Side-chain swaps in a minibinder against a DUF551 domain-containing protein

Target, a DUF551 domain-containing protein: MNHVRDRLKQYKDEYSKYGKYDGLYVADVLEMLEQLKDDLEQDEKENGWIPVGERMPDPDKYIAILLDNCDIPAIGRYTVDDEGGGTFRVGDQDESFLELNLFVNAWMPLPELYKED

Starting binder: SRRAREVRALAREGNEFLTALRRSVHKQAAAPHPRANGHPPPTPAIVRLVDRLVAEFRELFAREERRAQ

In silico complex, binder last:
């Protein structure tokens, strides 16, 4: 929803109260809706994976980890030491992906467990 | 939950925007004459298209709210 959020903020700033701007042409309305559609499609493409450069996960939670040049994701967690230094660790082990010369590109929360009800 | 609150706020803002767009198109369609600069009123087909697009986006926002709960 990041692209959609940015788009709505842009339009709100340009048309500070949408109900008071009778100057919008139908062509402008259609263009605005098309832009929102493109933004939603872009957000859906990017949804799920969070680049490490954007934000880090909460520490000590099991997450999916996307490694550079790997075809499948790994399972691991992000740990932070007492000095604030952080690294991604393999599964439930102390070994880090960096120690294995594997570079973490992105992460995502694991899906919720299957519920029968 | 912080994420659920953020998604609800975004959906609220989005729905207000969609309402404003829909109202603008319907006001133009109800006008008996072109706007001052000579633009023609929207056709009934265009009004129906806008209504359909607004409804689709409202459902997408509702879906995102359900996912964030």
């Amino acid at each position: 929803m990041n692209h959609v959020r940015d788009r709505l903020k842009q339009y709100k700033d340009e048309y500070s109260k949408y109900g008071k701007y009778d100057g919008l042409y139908v062509a402008d309305v259609l263009e605005m809706l098309e832009q929102l559609k493109d933004d939603l499609e872009q957000d859906e493409k990017e949804n799920g994976w969070i680049p490490v450069g954007e934000r880090m996960p909460d520490p000590d939670k099991y997450i999916a980890i996307l490694l550079d040049n790997c075809d499948i994701p790994a399972i691991g967690r992000y740990t932070v030491d007492d000095e604030g230094g952080g690294t991604f660790r393999v599964g439930d082990q102390d070994e880090s992906f960096l120690e294995l010369n594997l570079f973490v590109n992105a992460w995502m929360p694991l899906p919720e467990l299957y519920k029968e009800d | 939950s912080r994420r659920a609150r953020e998604v609800r706020a975004l959906a609220r803002e989005g729905n207000e925007f969609l309402t404003a767009l829909r109202r603008s198109v319907h006001k133009q369609a109800a006008a008996p004459h072109p706007r001052a600069n000579g633009h023609p009123p929207p056709t009934p087909a265009i009004v129906r298209l806008v209504d359909r697009l607004v409804a689709e986006f409202r459902e997408l926002f509702a879906r995102e709210e359900r996912r964030a709960q």

All structures and effects on binding described here are computed, not measured.

Variant 1. With the starting binder as the template, Arg35 to Gly and Arg63 to Asp are predicted to be tolerated. The binder's loop loses the hydrogen bond from Arg35 to the backbone of target Asp22, and helix 2 loses the salt bridge from Arg63 to target Glu44. Both links appear dispensable, perhaps because water competes well for such groups. The template stays.

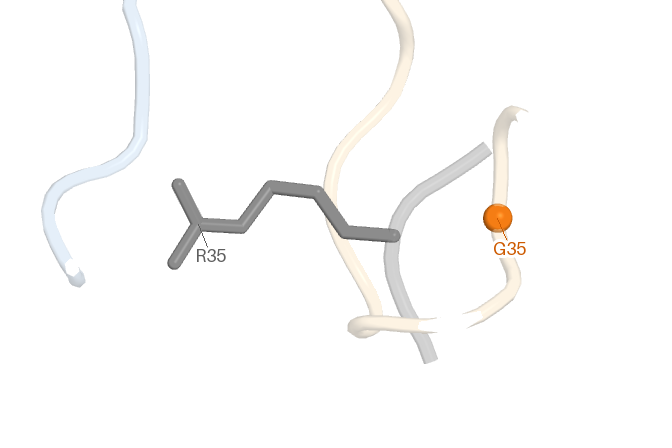
Arg35 to Gly, the old binder overlaid on the new pose, with the old side chain gray, the new one orange and no target residue (otherwise blue) near enough to draw. In every panel, a dashed line is a polar contact in that particular model; the description keeps to bonds found in a majority of the models.

Variant 2. Lys27 to Arg with Leu53 to Phe leaves the modelled interface about as good as before. On helix 1, Arg27 gains a salt bridge to target Asp22, while on helix 2, Phe53 meets target Leu33 as leucine did. Neither swap is kept.

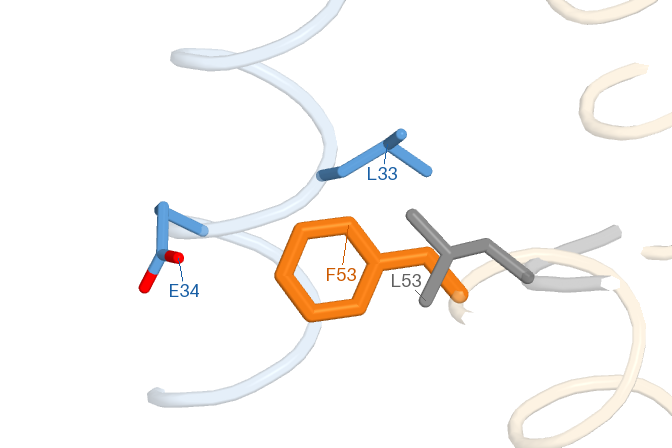
Leu53 to Phe beside target Leu33 and Glu34.

Variant 3. Glu13 to Asp and Glu64 to Leu are computed to be neutral together. Binder position 13, on helix 1, still only grazes the target, and position 64, on helix 2, rests against target Met1 whether charged or hydrophobic. The template is unchanged.

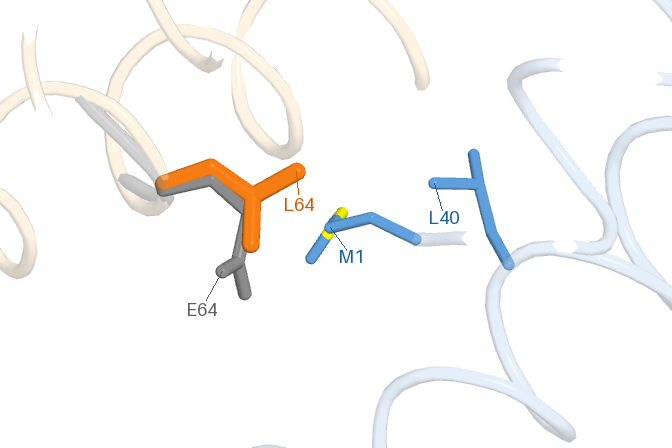
Glu64 to Leu near target Met1 and Leu40, with the old binder overlaid on the new pose.

Variant 4. Ala20 to Trp with Gln28 to Met, both on helix 1, is predicted to be damaging. In the template, Ala20 has no steady contact and Gln28 hydrogen-bonds to the backbone of target Leu24. The variant cannot be placed reliably, so loss of that bond and crowding by tryptophan are only possible causes. Both swaps are dropped.

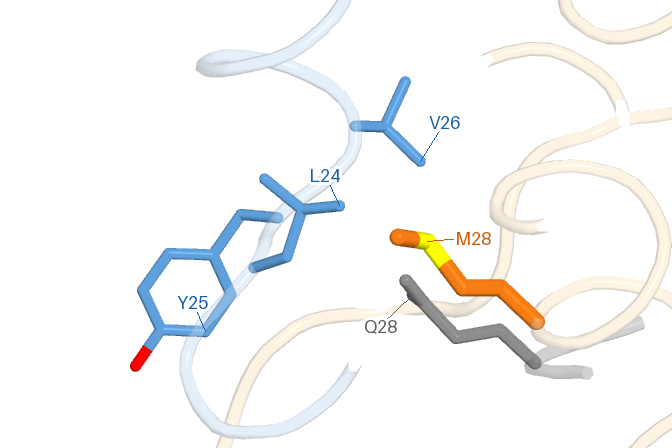
Gln28 to Met with target Leu24, Tyr25 and Val26.

Variant 5. With Val25 to Trp and Lys27 to His, the modelled interface deteriorates. The template's Val25 sits against target Val29, whereas its Lys27 has no lasting partner. The new binding geometry is uncertain, but a bulky indole may not fit where valine does. The template stands.

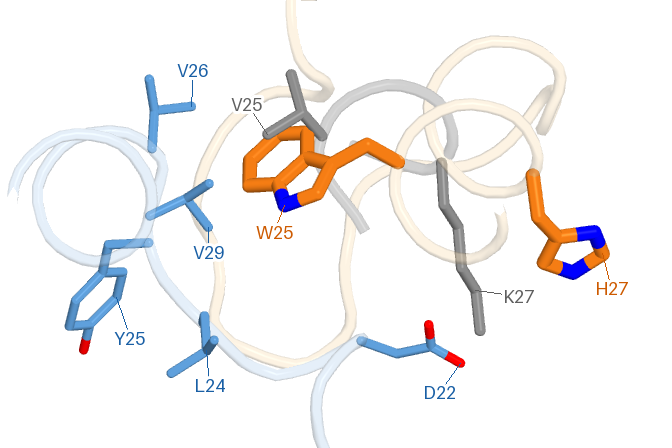
Val25 to Trp and Lys27 to His near target Asp22, Val26 and Val29.

Variant 6. Phe17 to Leu with Ile46 to Glu is computed to be strongly favorable. On helix 1, Phe17 touched target Leu8, Tyr11 and Met32; Leu17 lies against target Tyr11 and Tyr21. On helix 2, Ile46 only brushed target Val26 and Leu30, while Glu46 settles against Val26. Elsewhere, binder Leu21 reaches target Met32, binder Val25 reaches target Val26, and binder Ser24 hydrogen-bonds to the backbone of target Tyr21. The smaller leucine may let helix 1 seat more closely, although this variant cannot separate the swaps. It becomes the template.

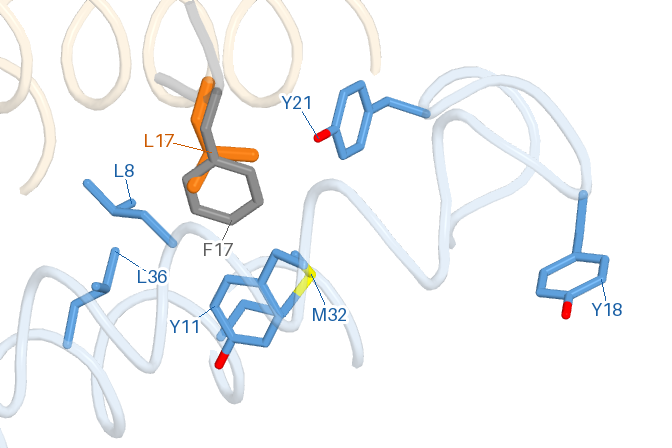
Phe17 to Leu among target Leu8, Tyr11, Tyr21 and Met32.

Variant 7. Phe61 to Tyr, on helix 2, is computed to be unfavorable. The ring still meets target Met1 and Val4, but packing shifts along the helix, with binder Val50, Phe57 and Glu64 losing contacts. The added hydroxyl is probably a poor match for this hydrophobic patch, and the template keeps phenylalanine.

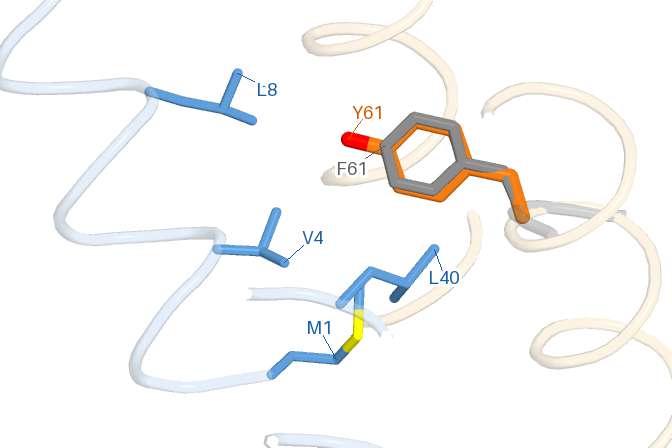
Phe61 to Tyr near target Met1, Val4, Leu8 and Leu40, with the old binder overlaid on the new pose.

Variant 8. When His39 to Asn accompanies Phe61 to Tyr, the modelled interface deteriorates. In the binder's loop, Asn39 retains contact with target Tyr25 and adds a hydrogen bond to the backbone of target Gly23, while binder Tyr61 loses target Val4. Given variant 7, tyrosine is the likelier cause. Neither swap is adopted.

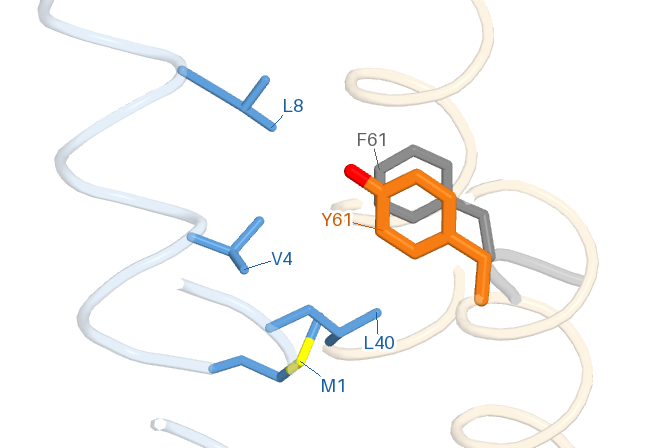
Phe61 to Tyr with target Met1, Val4, Leu8 and Leu40.

Variant 9. Val25 to Gly with Val50 to Tyr is predicted to be severely damaging. These valines, one from each binder helix, together cover target Val26, Val29 and Leu30. No dependable pose emerges for the variant. Glycine may remove packing and loosen helix 1, and tyrosine may crowd the same patch. Both valines stay.

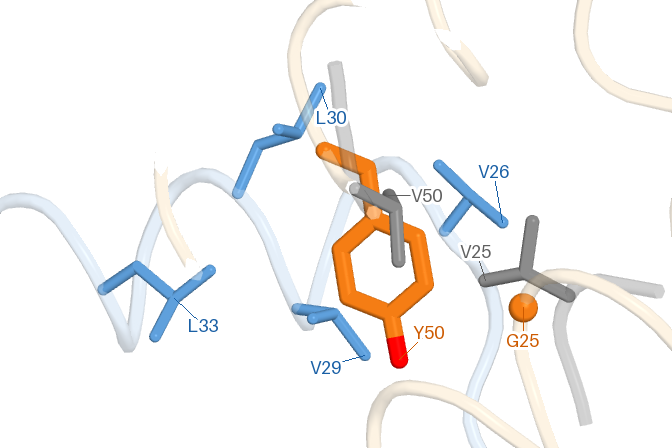
Val25 to Gly and Val50 to Tyr around target Val26, Val29, Leu30 and Leu33.

Variant 10. Leu21 to Ile with His39 to Phe is computed to be unfavorable. Binder Leu21 spans target Tyr21, Val29, Met32 and Leu33, but isoleucine, which branches nearer the backbone, reaches only Val29. Binder Phe39 still lies on target Tyr25, so lost packing at position 21 is the more plausible explanation. The template is retained.

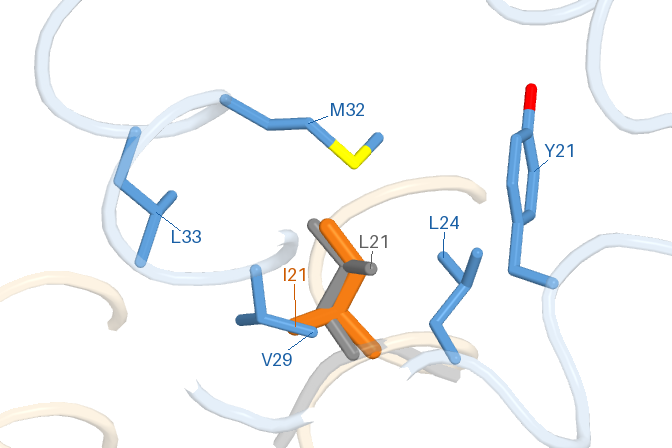
Leu21 to Ile among target Tyr21, Val29, Met32 and Leu33.

Variant 11. Phe57 to Asp, on helix 2, is predicted to be advantageous. The ring lay against target Leu33, Leu36 and Lys37, whereas aspartate touches only Lys37. Its negative charge may suit that lysine, although no salt bridge is seen. Removing bulk may also help the neighbors settle, since binder Val54 now meets target Leu33 and binder Leu53 meets target Glu34. Asp57 joins Leu17 and Glu46 in the template.

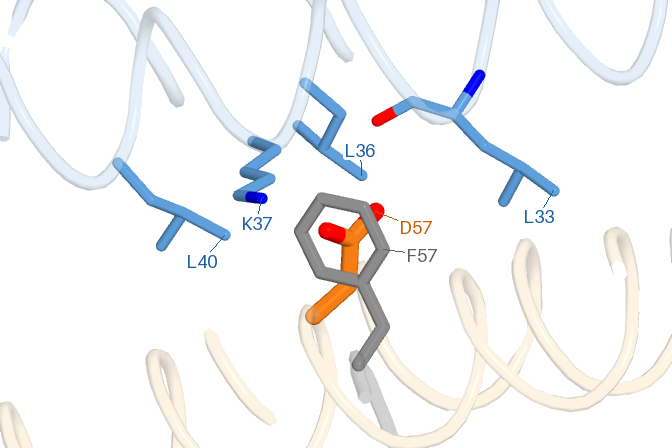
Phe57 to Asp beside target Leu33, Leu36, Lys37 and Leu40.

Variant 12. His39 to Met and Arg63 to Thr are predicted to be tolerated. Methionine takes over the contact with target Tyr25, while threonine gives up the salt bridge to target Glu44. As in variant 1, that bridge seems to contribute little. Neither swap is carried forward.

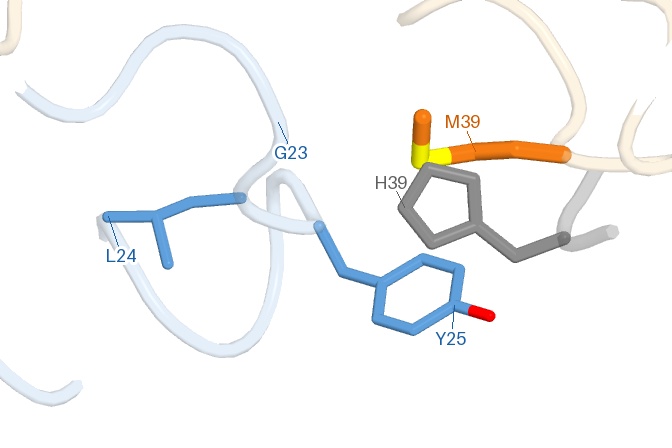
His39 to Met with target Gly23, Leu24 and Tyr25.

Variant 13. After Leu60 to Tyr, on helix 2, the modelled interface neither improves nor deteriorates. Tyrosine preserves packing with target Lys37, Leu40 and Glu41, extends to Glu44 and hydrogen-bonds to Glu41. The new bond may merely replace one to water. Leucine remains.

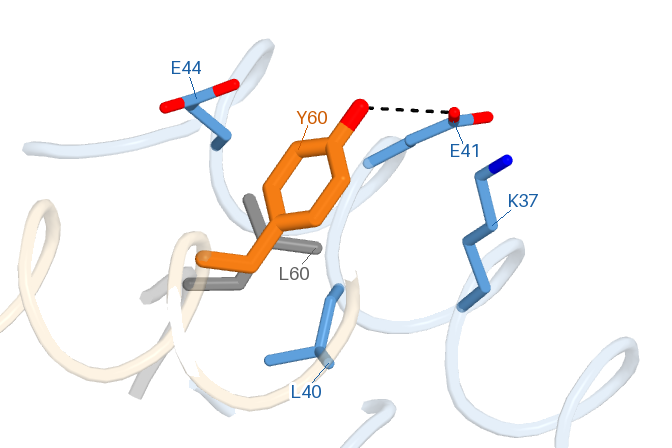
Leu60 to Tyr beside target Lys37, Leu40, Glu41 and Glu44.

Variant 14. Arg3 to Leu is computed to be neutral. At the start of helix 1, arginine scarcely reaches target Asn47 and leucine finds no steady partner, which suggests a peripheral position. The template stays.

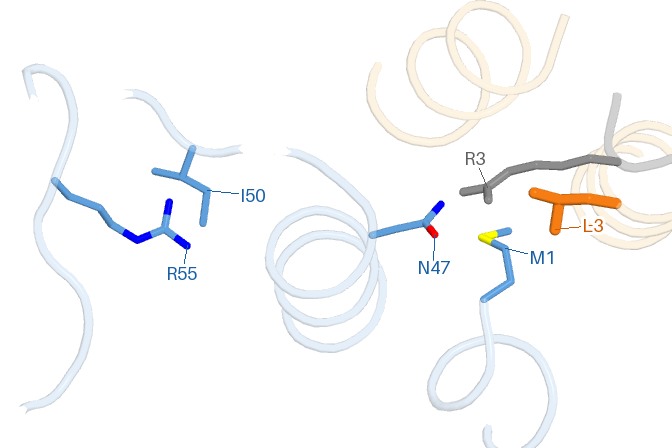
Arg3 to Leu with target Met1, Asn47, Ile50 and Arg55.

Variant 15. Glu13 to Asp with His39 to Arg is predicted to be tolerated. The shorter aspartate largely withdraws from target Leu8, while arginine stays on target Tyr25 and hydrogen-bonds to the backbone of target Gly23. These effects may be small or may cancel, and neither swap is kept.

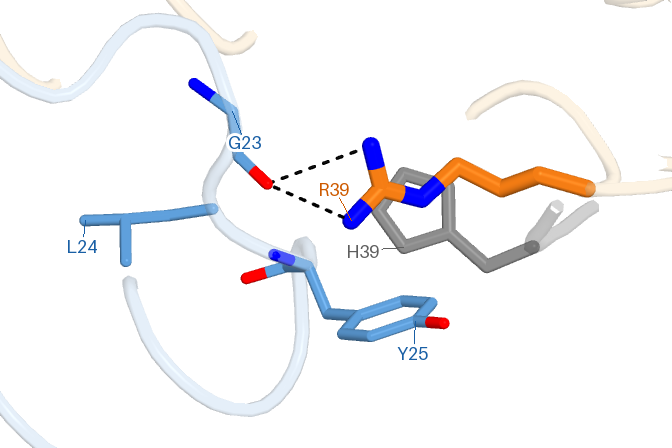
His39 to Arg near target Gly23, Leu24 and Tyr25.

Variant 16. With Ala20 to Arg and Lys27 to Ser, the modelled interface holds level. Arginine rests on target Tyr21 as alanine does in the current template, and serine forfeits the lysine's salt bridge to target Asp22. That charge pair appears optional. The template is unchanged.

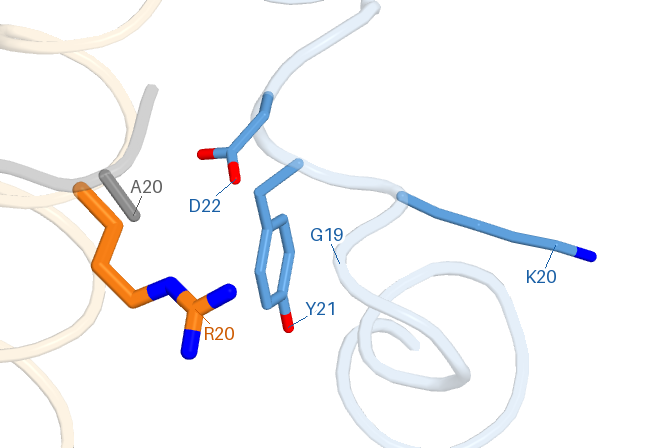
Ala20 to Arg beside target Lys20, Tyr21 and Asp22.

Variant 17. Glu46 to Ile, which restores the starting residue, is computed to be strongly unfavorable. Binder Glu46 lies against target Val26, and without it the binder has no reliable placement. This isolates one swap from variant 6 and shows that the prediction depends on glutamate in this template, though a contact with valine does not explain why. Glu46 stays.

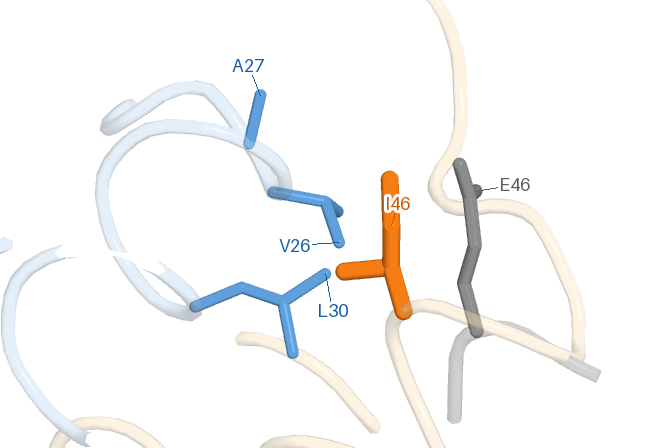
Glu46 to Ile near target Val26, Ala27 and Leu30, with the variant overlaid on the template's pose.

The best design overall is variant 11, carrying Phe17 to Leu, Ile46 to Glu and Phe57 to Asp. Its interface is modelled with confidence and is predicted to be far better than that of the starting binder.

Final binder: SRRAREVRALAREGNELLTALRRSVHKQAAAPHPRANGHPPPTPAEVRLVDRLVAEDRELFAREERRAQ

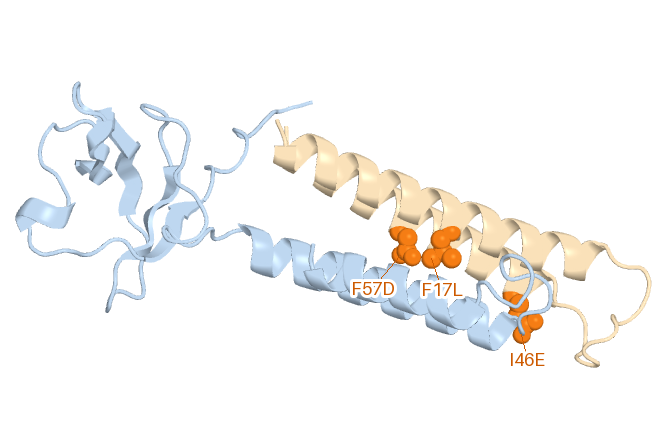
The final complex, with the target pale blue, the binder pale orange and the side chains that differ from the start as orange spheres.

Against this target, the predictions favor moderately sized aliphatic side chains on binder helix 1: Leu17 against target Tyr11 and Tyr21, Leu21 across target Val29, Met32 and Leu33, and Val25 against target Val26 and Val29. They also support keeping binder Val50 near target Leu30 and binder Gln28 at the backbone of target Leu24, although all these preferences rest on paired swaps. Single swaps give firmer evidence on helix 2, favoring glutamate over isoleucine at 46, aspartate over phenylalanine at 57, beside target Lys37, and phenylalanine over tyrosine at 61, by target Val4.

Binder positions 3, 39, 60 and 63 accept other side chains, and extra hydrogen bonds or salt bridges at the rim bring no clear predicted gain. The changes to avoid are isoleucine at 46, tyrosine at 61 and a return to phenylalanine at 57. With less certainty about the individual swaps, the predictions also argue against isoleucine at 21, glycine or tryptophan at 25, tyrosine at 50, and tryptophan at 20 combined with methionine at 28.